# Minibinder design against a Rhodothermales nitroreductase domain-containing protein

The target is a nitroreductase domain-containing protein from Rhodothermales.

Target sequence: MARAIDDAGTVSGAYATSPCSFVPLGDETRFLVDALRPAGAGRGSWVLVTVRDSGEPGQRHHLRERSLTAAQRVMLALACDGVENAWVEEGVPDAAAFRAAGADLADGVPVGLVWCATG

Starting binder sequence: NLSSSAFKGPGPSPSFRRSFKRLLKEIREELKKYPPEEREEILKKLDEIEKQRDEAYEESIKAAQ

None of these binders has been made or assayed, so every structure and binding effect described is a prediction.

## Alanine 6 to isoleucine, serine 19 to asparagine

The starting binder has no reliable placement on the target, so neither Ala6 in its first helix nor Ser19 in its second has assignable contacts. The pair is predicted to be advantageous and gives the new working design. Ile6 brushes target Glu84 and Asn85, while Asn19 rests against target Leu68 and Thr69 and hydrogen-bonds to Thr69 and Gln72. The longer amide plausibly reaches partners that serine cannot, though either mutation could be responsible.

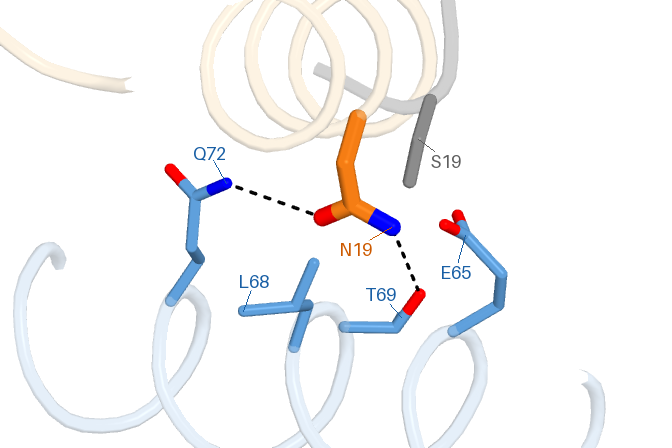
Serine 19 to asparagine, with the old side chain gray, the new one orange, and target Glu65, Leu68, Thr69 and Gln72 blue. In every panel, a dashed line is a polar contact in that particular model; some don't hold up in repeat predictions, and the text doesn't count them.

## Serine 13 to tryptophan, glutamate 41 to valine

Binder loop residue Ser13 hydrogen-bonds to target Glu89, and Glu41 in helix 3 lies against target Met1. Replacing both is predicted to be damaging. The binder's position becomes uncertain, perhaps because a bulky indole cannot stand in for the small hydroxyl.

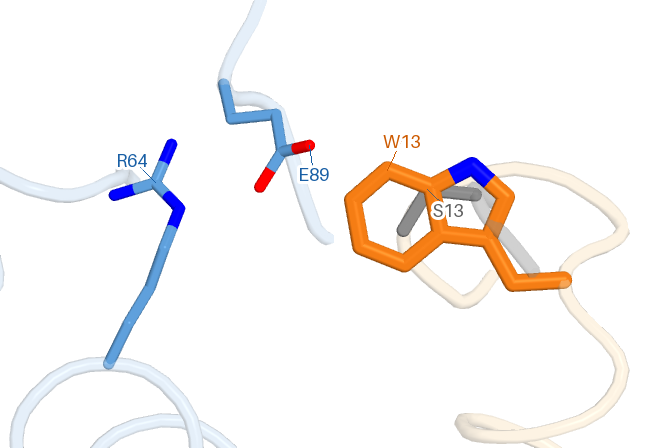
Serine 13 to tryptophan, with target Arg64 and Glu89.

## Isoleucine 42 to methionine, lysine 45 to leucine

Both helix 3 residues contact target Met1, and Lys45 also hydrogen-bonds to the backbone of target Cys80. The predicted effect is damaging, and no dependable binding mode remains. Leucine's side chain cannot donate that hydrogen bond, which may contribute.

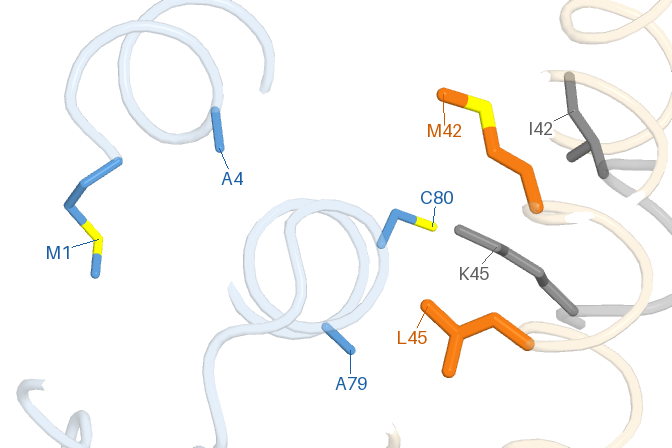
Isoleucine 42 to methionine and lysine 45 to leucine, with target Met1, Ala4, Ala79 and Cys80.

## Glutamate 26 to leucine, arginine 53 to lysine

Glu26 in helix 2 grazes target Arg73, while Arg53 in helix 3 lightly touches target Gln72, Met75, Leu76 and Asn85. This design is predicted to be severely damaging, leaving the complex ill-defined. Removing an acid near Arg73 could matter, but such faint contacts do not explain so large a loss.

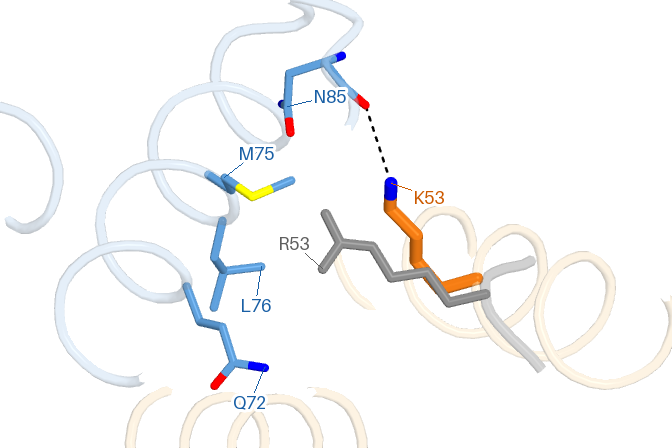
Arginine 53 to lysine, with target Gln72, Met75, Leu76 and Asn85.

## Isoleucine 6 to alanine, proline 10 to isoleucine

Ile6 skims target Glu84 and Asn85, and loop residue Pro10 sits against target Pro38. The mutations are predicted to be tolerated, with no real change, so the working design stands. Neither new residue holds a contact, and binder Glu41 leaves target Met1. In possible compensation, binder Phe7 meets target Pro38 and the Phe20 backbone hydrogen-bonds to target Gln72.

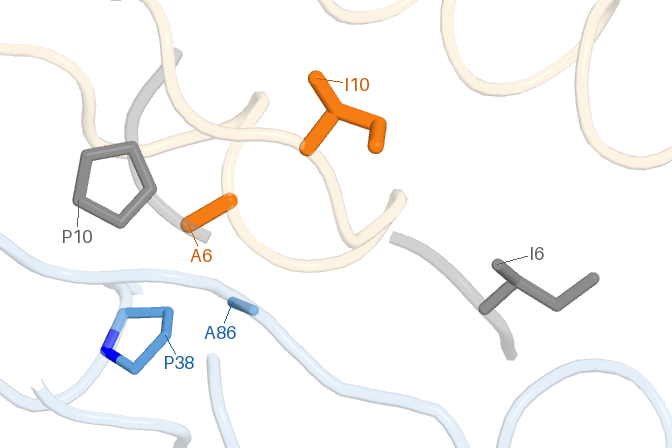
Isoleucine 6 to alanine and proline 10 to isoleucine, with target Pro38 and Ala86 and the old binder superposed on the new pose.

## Isoleucine 6 to valine, leucine 23 to methionine

Ile6 has only its light contacts, whereas Leu23 in helix 2 nestles against target Gln72, Arg73 and Leu76. Together the mutations are predicted to be damaging, and the binder no longer docks convincingly. Since alanine was accepted at position 6, suspicion falls on flexible methionine replacing branched leucine.

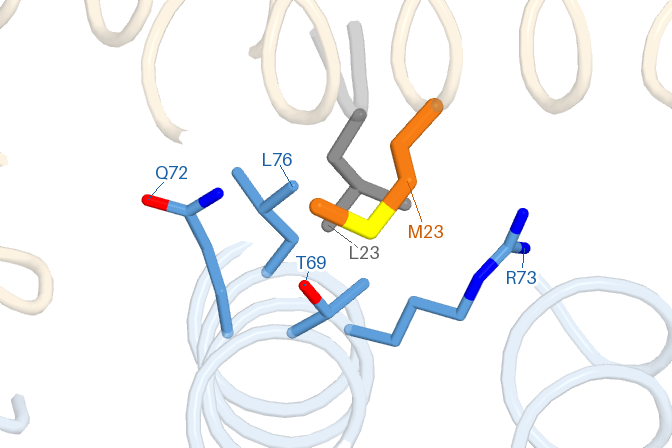
Leucine 23 to methionine, with target Thr69, Gln72, Arg73 and Leu76.

## Glutamate 30 to leucine, lysine 45 to glutamate

Glu30 in helix 2 contacts target Ala8, and Lys45 touches target Met1 and bonds to the target's Cys80 backbone. The prediction is a damaging change, with no trustworthy placement. Like leucine, glutamate cannot replace lysine as a hydrogen-bond donor, although position 30 may share the blame.

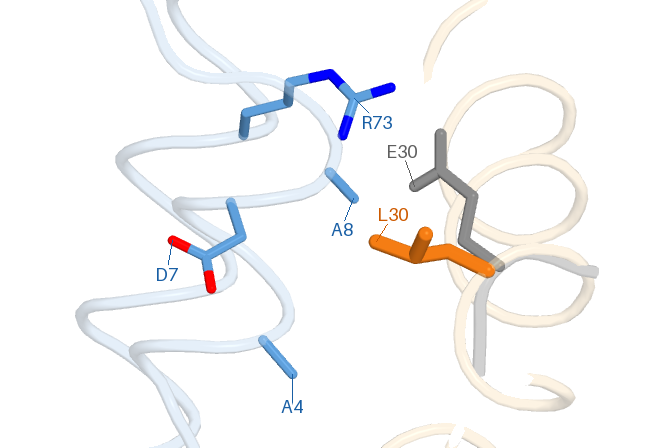
Glutamate 30 to leucine, superposed on the earlier pose, with target Ala4, Asp7, Ala8 and Arg73.

## Isoleucine 27 to tyrosine, leucine 46 to histidine

Ile27 in helix 2 lightly meets target Ile5, Arg73 and Leu76, and Leu46 in helix 3 grazes target Ile5 and Cys80. Introducing the two rings is predicted to be damaging. The docking becomes unreliable, possibly because polar aromatics fit poorly in this largely nonpolar space or disturb the binder's own helix packing.

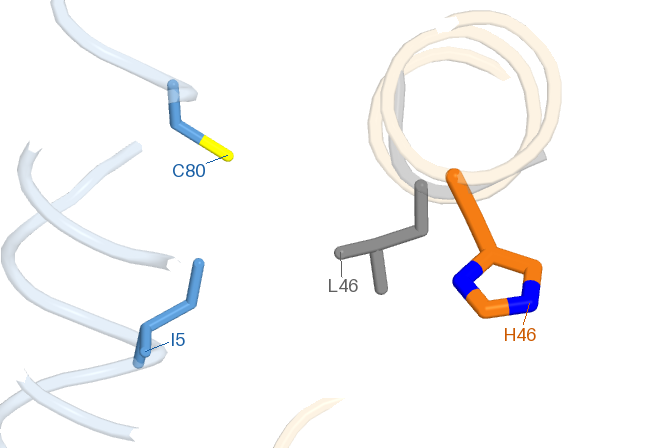
Leucine 46 to histidine, superposed on the earlier pose, with target Ile5 and Cys80.

## Isoleucine 42 to methionine, arginine 53 to leucine

Ile42 lies against target Met1, and Arg53 skims target Gln72, Met75, Leu76 and Asn85. This combination is predicted to be strongly advantageous and becomes the working design.

Met42 keeps the Met1 contact, while Leu53 has no lasting target partner. The binder shifts, bringing Ile6 against target Gly82 and Val83 and Phe7 against target Ala79, while Leu23 loses target Leu76 and Glu41 loses target Met1. Removing a long cation beside a nonpolar patch may let the binder settle, which would also fit lysine's poor showing there. Neither mutation is tested alone, however.

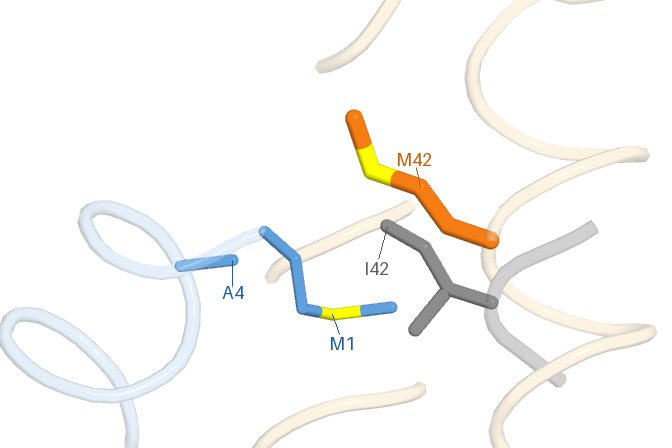
Isoleucine 42 to methionine, with target Met1 and Ala4.

## Isoleucine 27 to threonine, lysine 33 to serine

In helix 2, Ile27 now rests on target Ile5 and Ala8, and Lys33 has no persistent partner. The pair is predicted to be tolerated but brings no gain and is not kept. Thr27 brushes target Leu76, and Ser33 stays free. Binder Leu23 regains Leu76 and Glu30 escapes the like charge of target Asp7, but the Phe7 contact with target Ala79 and the Glu30 contact with target Ala4 disappear. These changes may cancel.

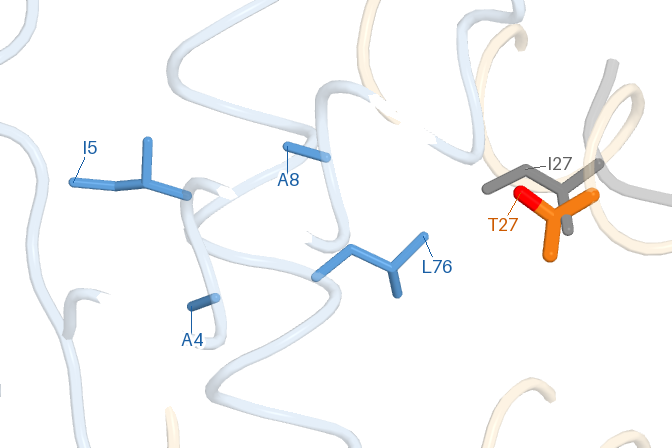
Isoleucine 27 to threonine, with target Ala4, Ile5, Ala8 and Leu76.

## Proline 12 to isoleucine, arginine 17 to histidine, isoleucine 27 to threonine

Pro12 in the loop and Arg17 in helix 2 hold no regular target contacts, while Ile27 touches target Ile5 and Ala8. The three mutations are predicted to be advantageous, and all enter the working design.

Thr27 settles against target Leu76, binder Phe20 gains target Met75, and Glu30 withdraws from target Ala4 and Asp7, probably easing repulsion. Ile12 and His17 remain unengaged. Because Thr27 brought no gain alongside Ser33, they may help indirectly, perhaps through loop shape.

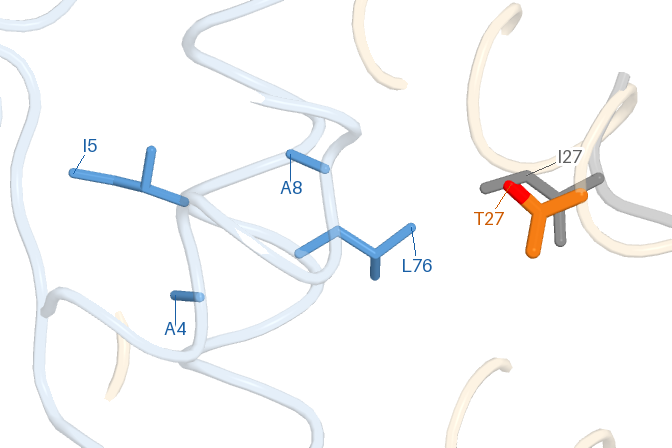
Isoleucine 27 to threonine, with target Ala4, Ile5, Ala8 and Leu76.

## Leucine 23 to arginine, lysine 45 to leucine

Leu23 sits against target Gln72, Arg73 and Leu76, and Lys45 now only grazes target Cys80. A severely damaging effect is predicted. The binder docks differently, with Arg23 on target Trp87 and Leu45 just reaching target Tyr15. The original site probably disfavors a cation between Arg73 and nonpolar Leu76.

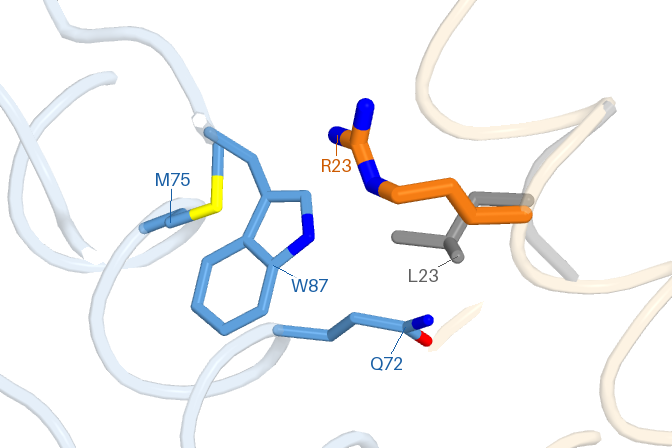
Leucine 23 to arginine, with target Gln72, Met75 and Trp87 and the old binder superposed on the new pose.

## Phenylalanine 16 to glutamine, isoleucine 49 to valine

Phe16 in helix 2 contacts target Leu68, Gln72, Met75 and Trp87, and its backbone hydrogen-bonds to Gln72. Ile49 in helix 3 covers target Leu76, Ala79 and Cys80. Both replacements together are predicted to be tolerated, and the working design is unchanged.

Gln16 keeps only the backbone bond, and Val49 retains Ala79 and Cys80. Binder Thr27 gains target Ala4 and Ile5, but Asn19 loses target Leu68, Phe20 loses its bond to target Gln72, and Arg22 trades its bond to target Thr69 for proximity to like-charged Arg73. The contacts do not explain why so much loss costs so little.

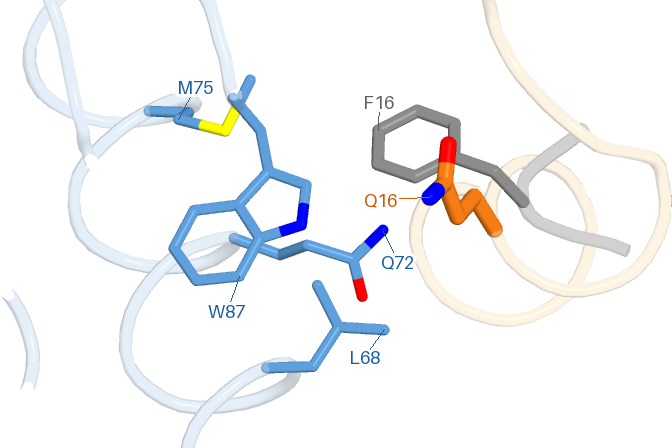
Phenylalanine 16 to glutamine, with target Leu68, Gln72, Met75 and Trp87.

## Phenylalanine 7 to lysine, isoleucine 49 to phenylalanine

Loop residue Phe7 lies against target Met75, Ala79 and Asn85, and Ile49 against target Leu76, Ala79 and Cys80. This design is predicted to be highly damaging. Lys7 finds no stable partner, and Phe49 meets target Met75, Leu76 and Ala79. The binder shifts, Tyr34 reaching target Arg3 as Ile6 leaves target Ala79, Gly82 and Val83. Losing the loop's aromatic anchor, crowding at position 49, or both could be the cause.

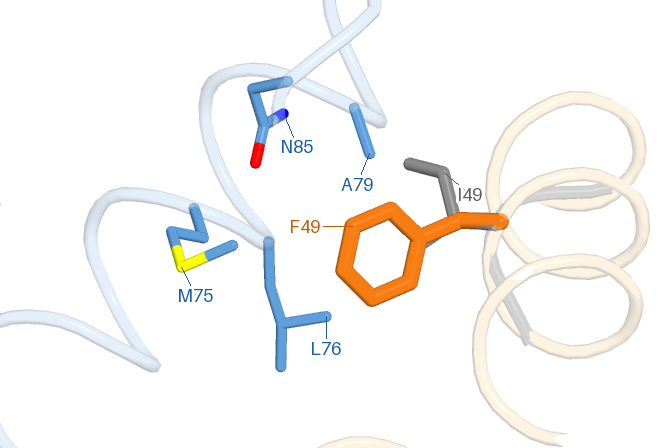
Isoleucine 49 to phenylalanine, with target Met75, Leu76, Ala79 and Asn85 and the old binder superposed on the new pose.

## Leucine 23 to lysine, glutamate 26 to phenylalanine

Leu23 contacts target Gln72, Arg73 and Leu76, and Glu26 skims Arg73. The outcome is predicted to be very damaging. Lys23 touches only Arg73, and Phe26 holds no contact. Binder Asn19 loses its hydrogen bonds to target Thr69 and Gln72, as does Arg22 to Thr69. Adding a cation and removing an acid beside Arg73 probably unsettles helix 2.

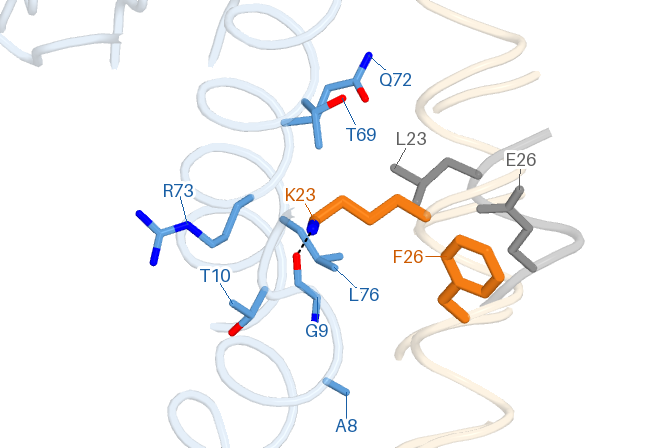
Leucine 23 to lysine and glutamate 26 to phenylalanine, with target Thr69, Gln72, Arg73 and Leu76.

## Proline 10 to phenylalanine, phenylalanine 20 to arginine

Pro10 in the loop grazes target Trp87. Phe20 in helix 2 spans target Gln72, Met75 and Leu76, with a backbone hydrogen bond to Gln72. The pair is predicted to be severely damaging, and no credible docking survives. Placing a charge against Met75 and Leu76 is a likely cause, though losing proline's rigidity may contribute.

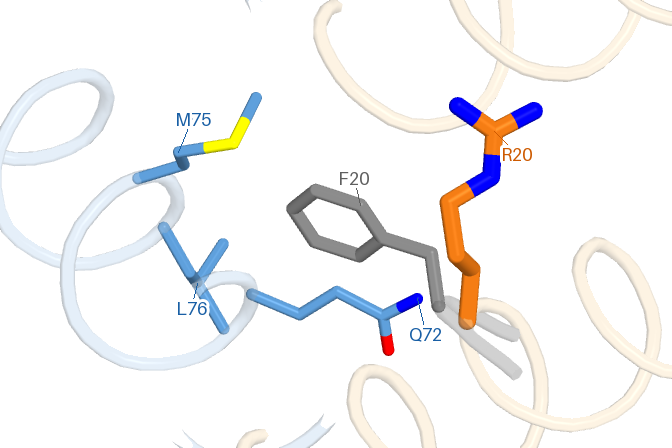
Phenylalanine 20 to arginine, with target Gln72, Met75 and Leu76.

## The final design

The best design overall carries Ile6, Ile12, His17, Asn19, Thr27, Met42 and Leu53. It is predicted to be far better than the start, with a confidently modelled interface.

Final binder sequence: NLSSSIFKGPGISPSFHRNFKRLLKETREELKKYPPEEREEMLKKLDEIEKQLDEAYEESIKAAQ

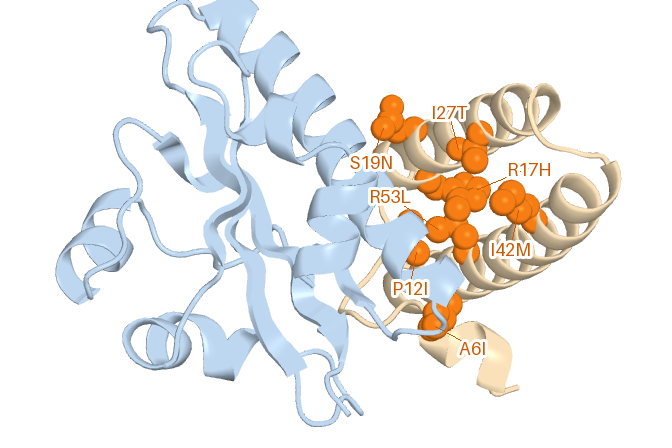
The final complex, with the target pale blue, the binder pale orange and side chains that differ from the start as orange spheres.

## What this target wants from a binder

The predictions favor nonpolar cover for the target helix running from Leu68 to Cys80. Binder Phe7, Phe16, Phe20, Leu23, Leu24, Thr27 and Ile49 provide it, especially around target Met75, Leu76 and Ala79. Aromatics at 7 and 20 and leucine at 23 look most worth keeping, whereas glutamine at 16 and valine at 49 are tolerated together.

Polar contacts flank this patch. Binder Asn19 hydrogen-bonds to target Thr69 and Gln72, Arg22 to Thr69, and the Phe16 and Phe20 backbones to Gln72. Binder Ile6 and Lys8 form backbone hydrogen bonds with target strand residue Asn85. Ile6 also lies along target Ala79, Gly82, Val83 and Glu84, while Lys8 contacts target Pro38 and Trp115 and forms a salt bridge with Glu84.

The predictions disfavor positive charge at binder positions 7, 20, 23 and 53, and large rings at 27, 46 and 49. Every design replacing Glu26 or Lys45 also fares worse. Because mutations always come in groups, each of these single-position preferences remains an inference.